# Substitutions in a minibinder against an HTH marR-type domain-containing protein

Target sequence: MSQYHDLLVALRKITRAIDMHSKKLAKDTGLTAPQLLVLQSVAGAKRAKPSDIARQVHLSQATITSIVDRLVRAGLVVRERNEHDRRSLEVVITEEGKRRLVDAPELLQEGFLSSFNGLADWEKSLLVSSMQKVAFMMNADNLDAAPILQVGDISDPGT

Starting binder: SEEERVLISLFFNLLSFAREAGGDPEAREEAEREIEESLEENEPRLSPRSTSIIRSFISFIFHQ

A model of the two together, with the target as the first chain:
């Protein structure tokens, strides 16, 4: 079963890479990867609507609102009204936000995406197919439509 | 391609949300909701195959 062992080692390496990068990111910046991604998006645009941030970083608008709120509380961005655009609010990076980005390491997904884009089409197809098969084998019994708890669904009363 | 960028972005955000939630049941439930909402908003930019891959990983990570 050396191939099975090699597969398990590969999965553990992926998990460890995420963990190590997250620890380094928190140590260097005090931010999570999604928070840094949003901050970078705001910095690149200089002035960004929340909907544009959500589209660029591929997160829901609700998630962007939550992340922006946290970045505002940390003093890394501010919301400014754009009266020219019928009272829309835009997100603008602060000087402290810019300083925080100077210390930031490269996001793991940025390095991965750059490497992935350099692959030949057959290599990309091999990787995607391999990951799909792994995901299928891990979730064969759980391919039903809704993610629910296995025992006694518990709804949050506040919703 | 755009589909590839969206798929990879969702996958790494999924892993980041799961990592930050750790073992706290309330934090894990919120993380799962956030990534599911993000998948739903980006689903038009994905093939059914890519959507299935992400849904399988969400289920594996949060329903173990």

All structures and binding outcomes here are computed predictions, not measurements.

## E4Q/L15K/R49W

With E4Q/L15K/R49W, affinity for the target will probably fall sharply. In the starting binder, E4 forms a salt bridge with target K124, L15 rests on target I18, and R49 hydrogen-bonds to target S129 and Q132. The variant has no reliable modelled placement. Each substitution removes chemistry suited to its partner, so none can be singled out.

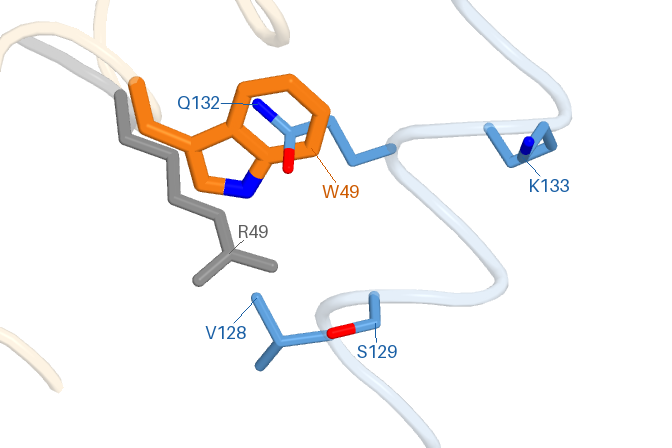
R49W overlaid on the earlier design's pose near target S129 and Q132, with the old side chain gray, the new one orange and target residues blue. In every panel, a dashed line is a polar contact in that particular model; the text follows the consensus of the predictions, so the two can differ.

## N13K

N13K is predicted to make the binder bind much worse. N13, on helix 1, hydrogen-bonds to the backbone of target V57 and lies against target L59. With lysine, the model finds no convincing complex. A long, charged side chain may be hard to accommodate where a small neutral amide meets the backbone.

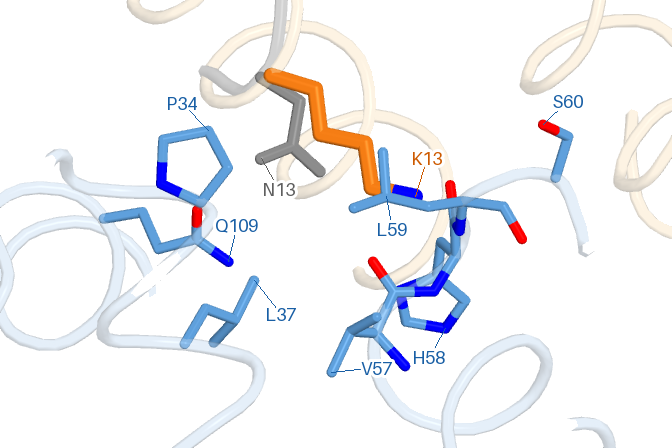
N13K overlaid on the earlier design's pose near target V57, H58 and L59.

## R19H

In this binder, R19H boosts predicted binding. R19, on helix 1, forms a salt bridge with target D19 but also sits near the positive charge of target K23. Histidine hydrogen-bonds to that aspartate, still touches target S22 and adds contact with target I18. The gain may come from better packing and less repulsion. This becomes the best design so far.

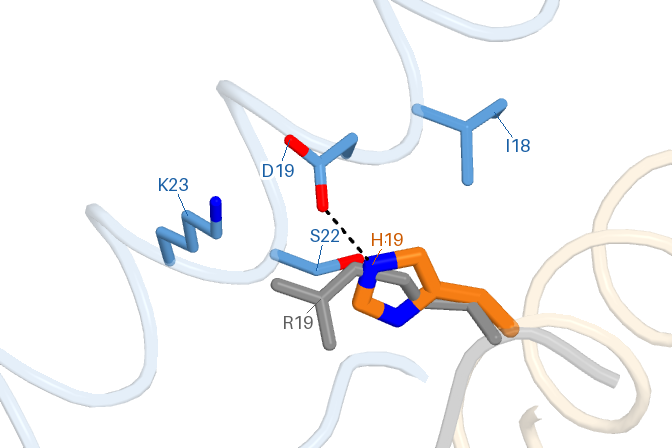
R19H beside target I18, D19, S22 and K23.

## E37D

Engineered into the best design so far, E37D leaves predicted binding about the same. E37, on helix 2, only grazes target S60 and A62, and the shorter aspartate grazes S60 alone. Little seems to depend on this side chain's reach, and E37 stays.

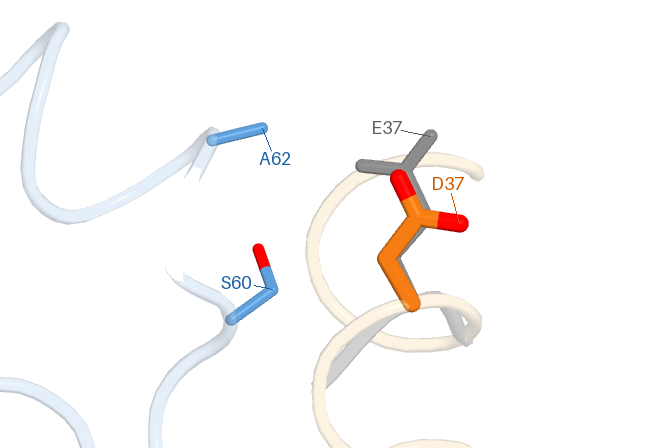
E37D beside target S60 and A62.

## S16Q/E20D

With S16Q/E20D, affinity will probably increase. On helix 1, S16 touches target P34, while the longer glutamine also reaches target A33 and hydrogen-bonds to target S22. D20 largely gives up the contact E20 makes with target T32. Elsewhere, binder S9 gains a hydrogen bond to target Q109, binder F17 meets target T63, and binder H19 leaves S22. Glutamine's reach is a plausible cause, though it is not tested alone. Both substitutions are carried forward.

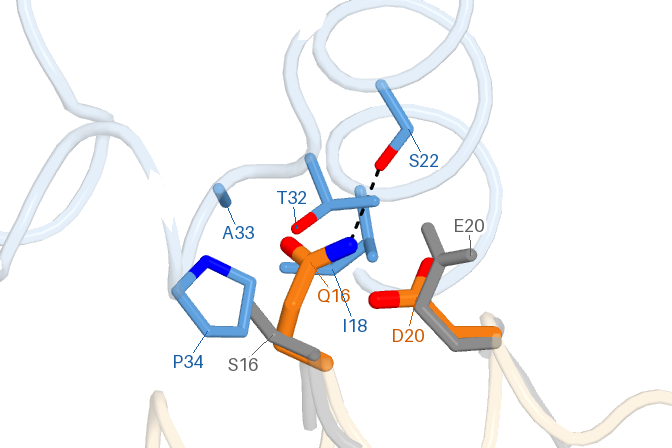
S16Q and E20D beside target S22, T32, A33 and P34.

## H19Q/E34T/F60Y

H19Q/E34T/F60Y is expected to make binding much worse. Binder Q19 keeps histidine's contacts, T34 settles against target T63, and Y60 stays on target M138 while its backbone hydrogen-bonds to target N139. Binder S9 loses its bond to target Q109, but these modest shifts do not explain so large a drop.

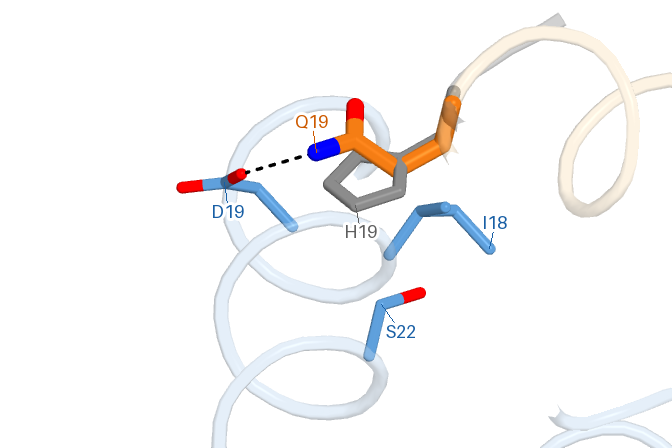
H19Q beside target I18, D19 and S22.

## I8V/R49L/F60L

In this binder, I8V/R49L/F60L greatly reduces predicted binding. Binder I8 lies against target F112, L113 and F116, and the shorter valine no longer reaches F116. L49 still touches target Q132 but cannot make arginine's hydrogen bonds, while L60 retains target M138. The bond from binder S9 to target Q109 also goes. Thinner hydrophobic packing and lost polar contacts may both contribute.

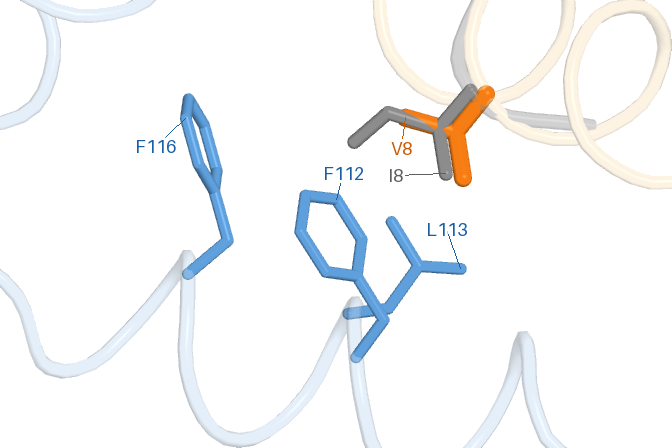
I8V beside target F112, L113 and F116.

## R49A/F57M

Introduced into the best design so far, R49A/F57M loosens predicted binding considerably. Both positions are on helix 3. Alanine loses the hydrogen bonds to target S129 and Q132, and methionine only skims target M131, where phenylalanine covers M131 and A135. Binder S9, N13 and F17 lose contacts too, suggesting that helix 3 helps seat helix 1.

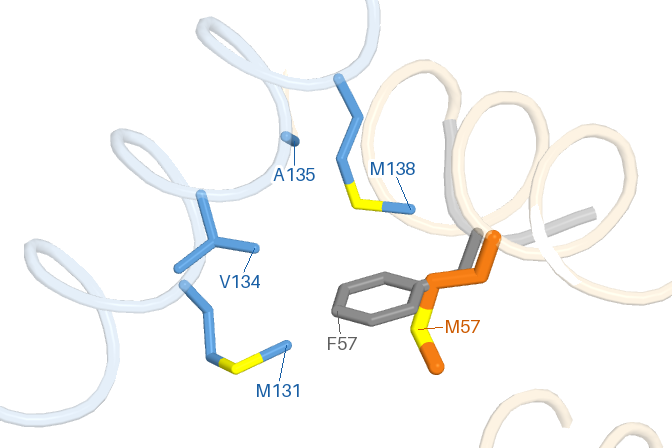
F57M beside target M131, V134, A135 and M138.

## L7F

With L7F, affinity will probably drop steeply. Neither side chain touches the target consistently at this helix 1 position. Contacts shift elsewhere: binder R5, S9 and E41 lose interactions, while binder L10, N13 and E37 gain them. The larger ring may disturb how the helices sit, but direct contacts offer no explanation.

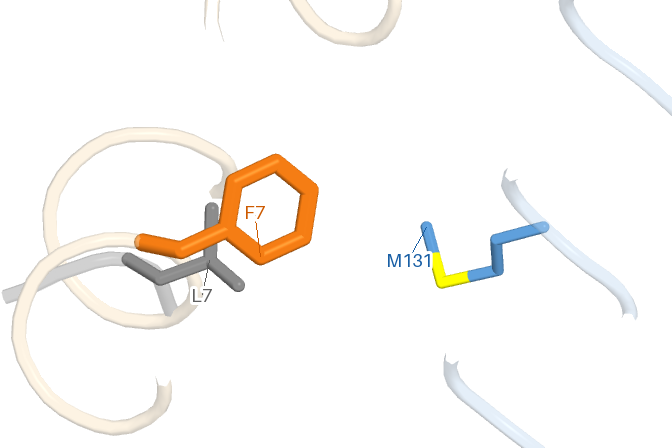
L7F near target M131.

## S9E

S9E is predicted to make the binder bind far worse. The small serine on helix 1 hydrogen-bonds to target H58, Q109 and the V57 backbone. Glutamate touches target H58 and L113 but makes none of those bonds, and binder F11 loses target M131. The site appears to need a compact hydrogen-bond donor, which glutamate is not.

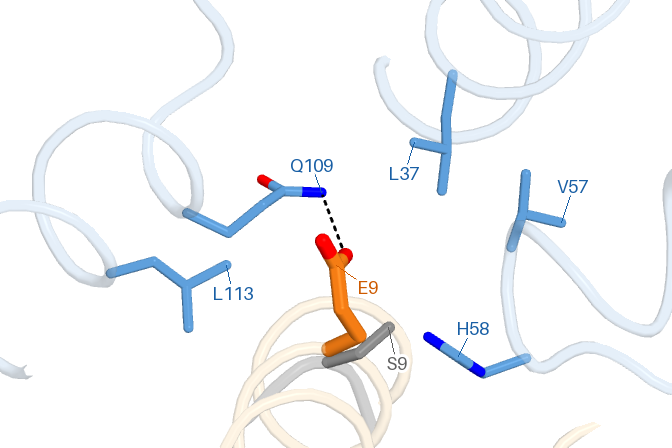
S9E beside target V57, H58, Q109 and L113.

## N13Y/Q16L/H19R

In this binder, N13Y/Q16L/H19R leaves computed binding roughly unchanged. Y13 keeps the hydrogen bond to the target V57 backbone and spreads across target P34, L37, H58 and L59, so size alone is unlikely to explain the lysine result. L16 loses the bond to target S22, and R19 restores the salt bridge with target D19. Binder S9 loses its V57 bond, and binder F17 leaves target P34 and T63. Gains and losses may cancel, and the variant is not kept.

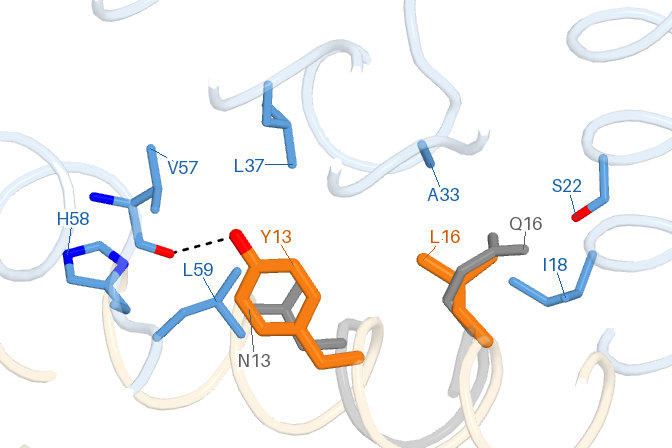
N13Y and Q16L beside target S22, A33, L37, V57, H58 and L59.

## L15A/E41R

Built into the best design so far, L15A/E41R greatly weakens predicted binding, leaving no trustworthy arrangement of the complex. Alanine removes most of the side chain that meets target I18. Arginine reverses the charge of E41, which touches target S60 and hydrogen-bonds to the target Q61 backbone. Either could be responsible.

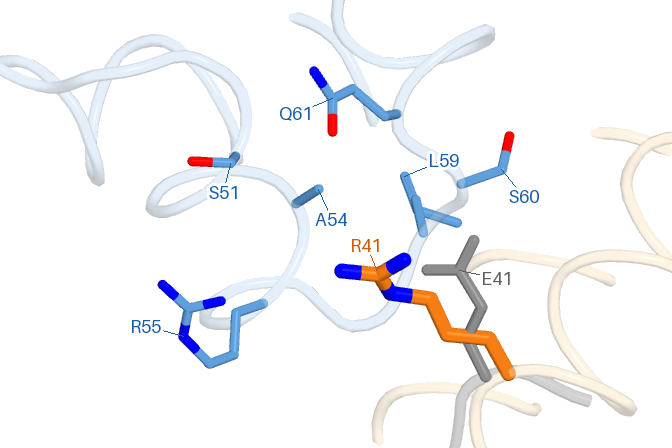
E41R near target R55, S60 and Q61.

## E37R/S38V/R45F

With E37R/S38V/R45F, affinity will probably decrease sharply, and the model cannot place the binder with confidence. All of these lie on helix 2. E37 is peripheral, but S38 and R45 hydrogen-bond to the backbones of target S60 and R55, respectively. Valine and phenylalanine side chains cannot do so, which may matter more than relieving the like-charge pairing of R45 with R55.

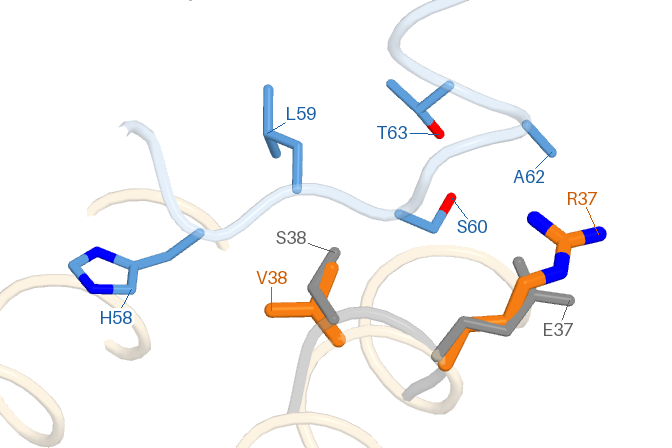
S38V and E37R near target L59, S60, A62 and T63.

## H19F/E34I

H19F/E34I is expected to make binding much worse, with no dependable pose. Phenylalanine keeps a ring at binder position 19 but cannot hydrogen-bond to target D19. Isoleucine replaces a helix 2 glutamate that only brushes target S60 and T63. The missing polar partner is a plausible cause, though it is not isolated.

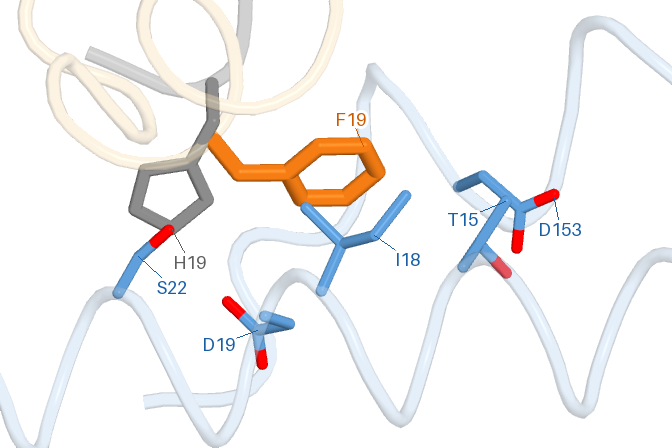
H19F near target I18, D19 and S22.

## S9D

In this binder, S9D strongly reduces predicted binding. Aspartate keeps a hydrogen bond to target H58 but loses those to target Q109 and the V57 backbone. Since the shorter acid also fares poorly, glutamate's length is probably not the whole problem: neither carboxylate can donate hydrogen bonds as serine does.

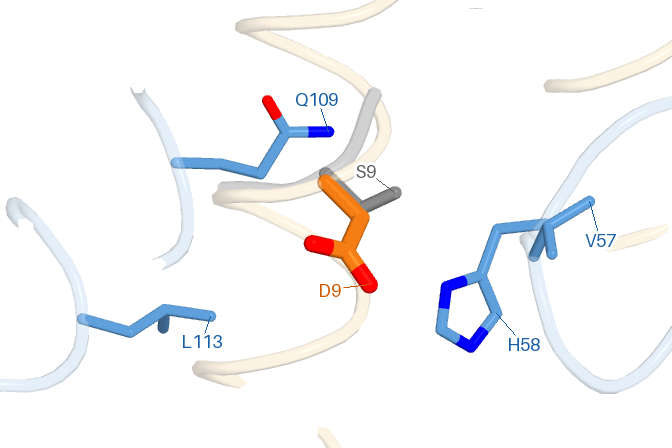
S9D beside target V57, H58 and Q109.

## E37W/F57V

Added to the best design so far, E37W/F57V loosens predicted binding markedly. Tryptophan gains contact with target A62, but valine only skims target A135 and N139 and leaves M131. Binder R49 also loses its bond to target S129. As with F57M, the result suggests that this hydrophobic patch prefers a broad ring, though both variants carry another substitution.

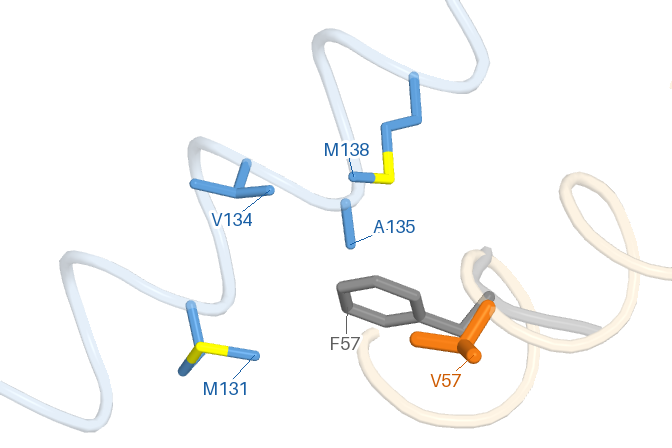
F57V near target M131, V134, A135 and M138.

## S9T/S38T

With S9T/S38T, affinity will probably fall a long way, and no reliable complex emerges. Both serines hydrogen-bond to the target backbone, S9 at V57 and S38 at S60. Threonine retains the hydroxyl, but its extra methyl may crowd these close approaches or turn the hydroxyl away.

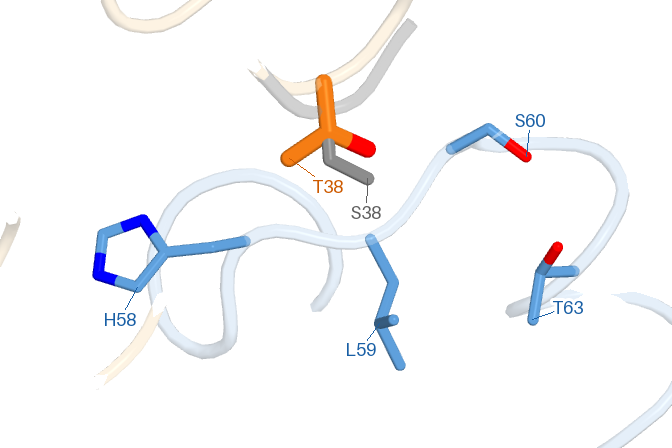
S38T near target H58, L59, S60 and T63.

## S9T/H19A

S9T/H19A is predicted to make the binder bind much worse. T9 touches target H58 without any of serine's hydrogen bonds, suggesting that a hydroxyl alone is not enough. A19 loses the bond to target D19 and only brushes target I18 and S22. Binder D20 gains target T32 while binder R5 leaves target L113. Either substitution could drive the drop.

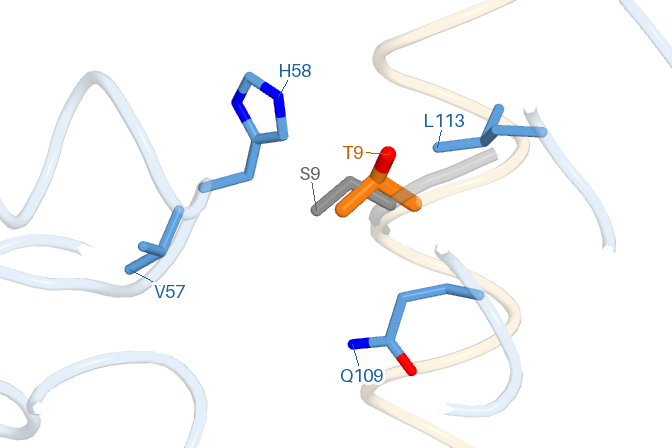
S9T beside target V57, H58, Q109 and L113.

## E3S/I35M/Q64N

In this binder, E3S/I35M/Q64N improves predicted binding. The positions lie on helix 1, helix 2 and the C-terminal tail, and none has lasting contact with the target before or after. Binder L10 gains contact with target H58, so the effect may be indirect, but the contacts do not establish a cause. These substitutions are kept.

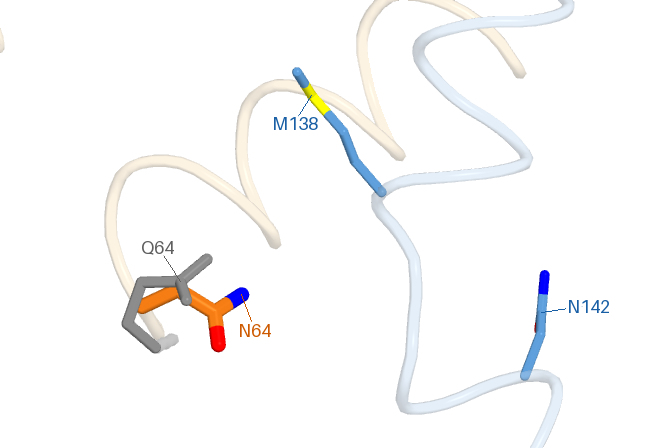
Q64N near target M138 and N142.

## The best design

The best design overall carries E3S/S16Q/R19H/E20D/I35M/Q64N. It has a confidently modelled interface and is predicted to bind far better than the starting binder.

Final binder: SESERVLISLFFNLLQFAHDAGGDPEAREEAEREMEESLEENEPRLSPRSTSIIRSFISFIFHN

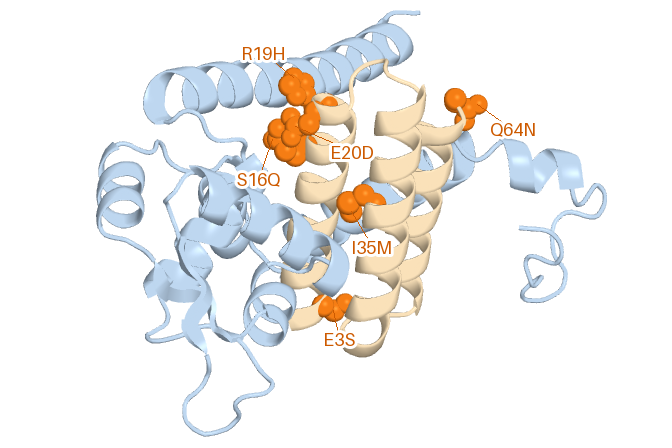
The whole final complex, with the target pale blue, the binder pale orange and side chains that differ from the start as orange spheres.

## What this target wants from a binder

The predictions favor hydrophobic coverage from helices 1 and 3. Binder I8 and F12 meet the patch around target F112, and binder L15 meets target I18. Binder F11, I53, F57 and F60 cover the helix bearing target M131, A135 and M138, with binder R49 adding hydrogen bonds to target S129 and Q132.

They also favor precise hydrogen bonding along target R55 to Q61, supplied by binder S9, N13, S38, E41 and R45. Serine is preferred at binder position 9. Position 13 takes asparagine or, in one combination, tyrosine. Histidine at position 19 suits target I18 and D19, and glutamine at 16, introduced together with D20, reaches target S22.

The clearest things to avoid are acids at binder position 9, lysine at 13 and phenylalanine at 7. On weaker evidence from combined substitutions, the predictions also disfavor threonine at 9 or 38, smaller side chains at 8, 15 or 57, and nonpolar replacements at 19 or 49.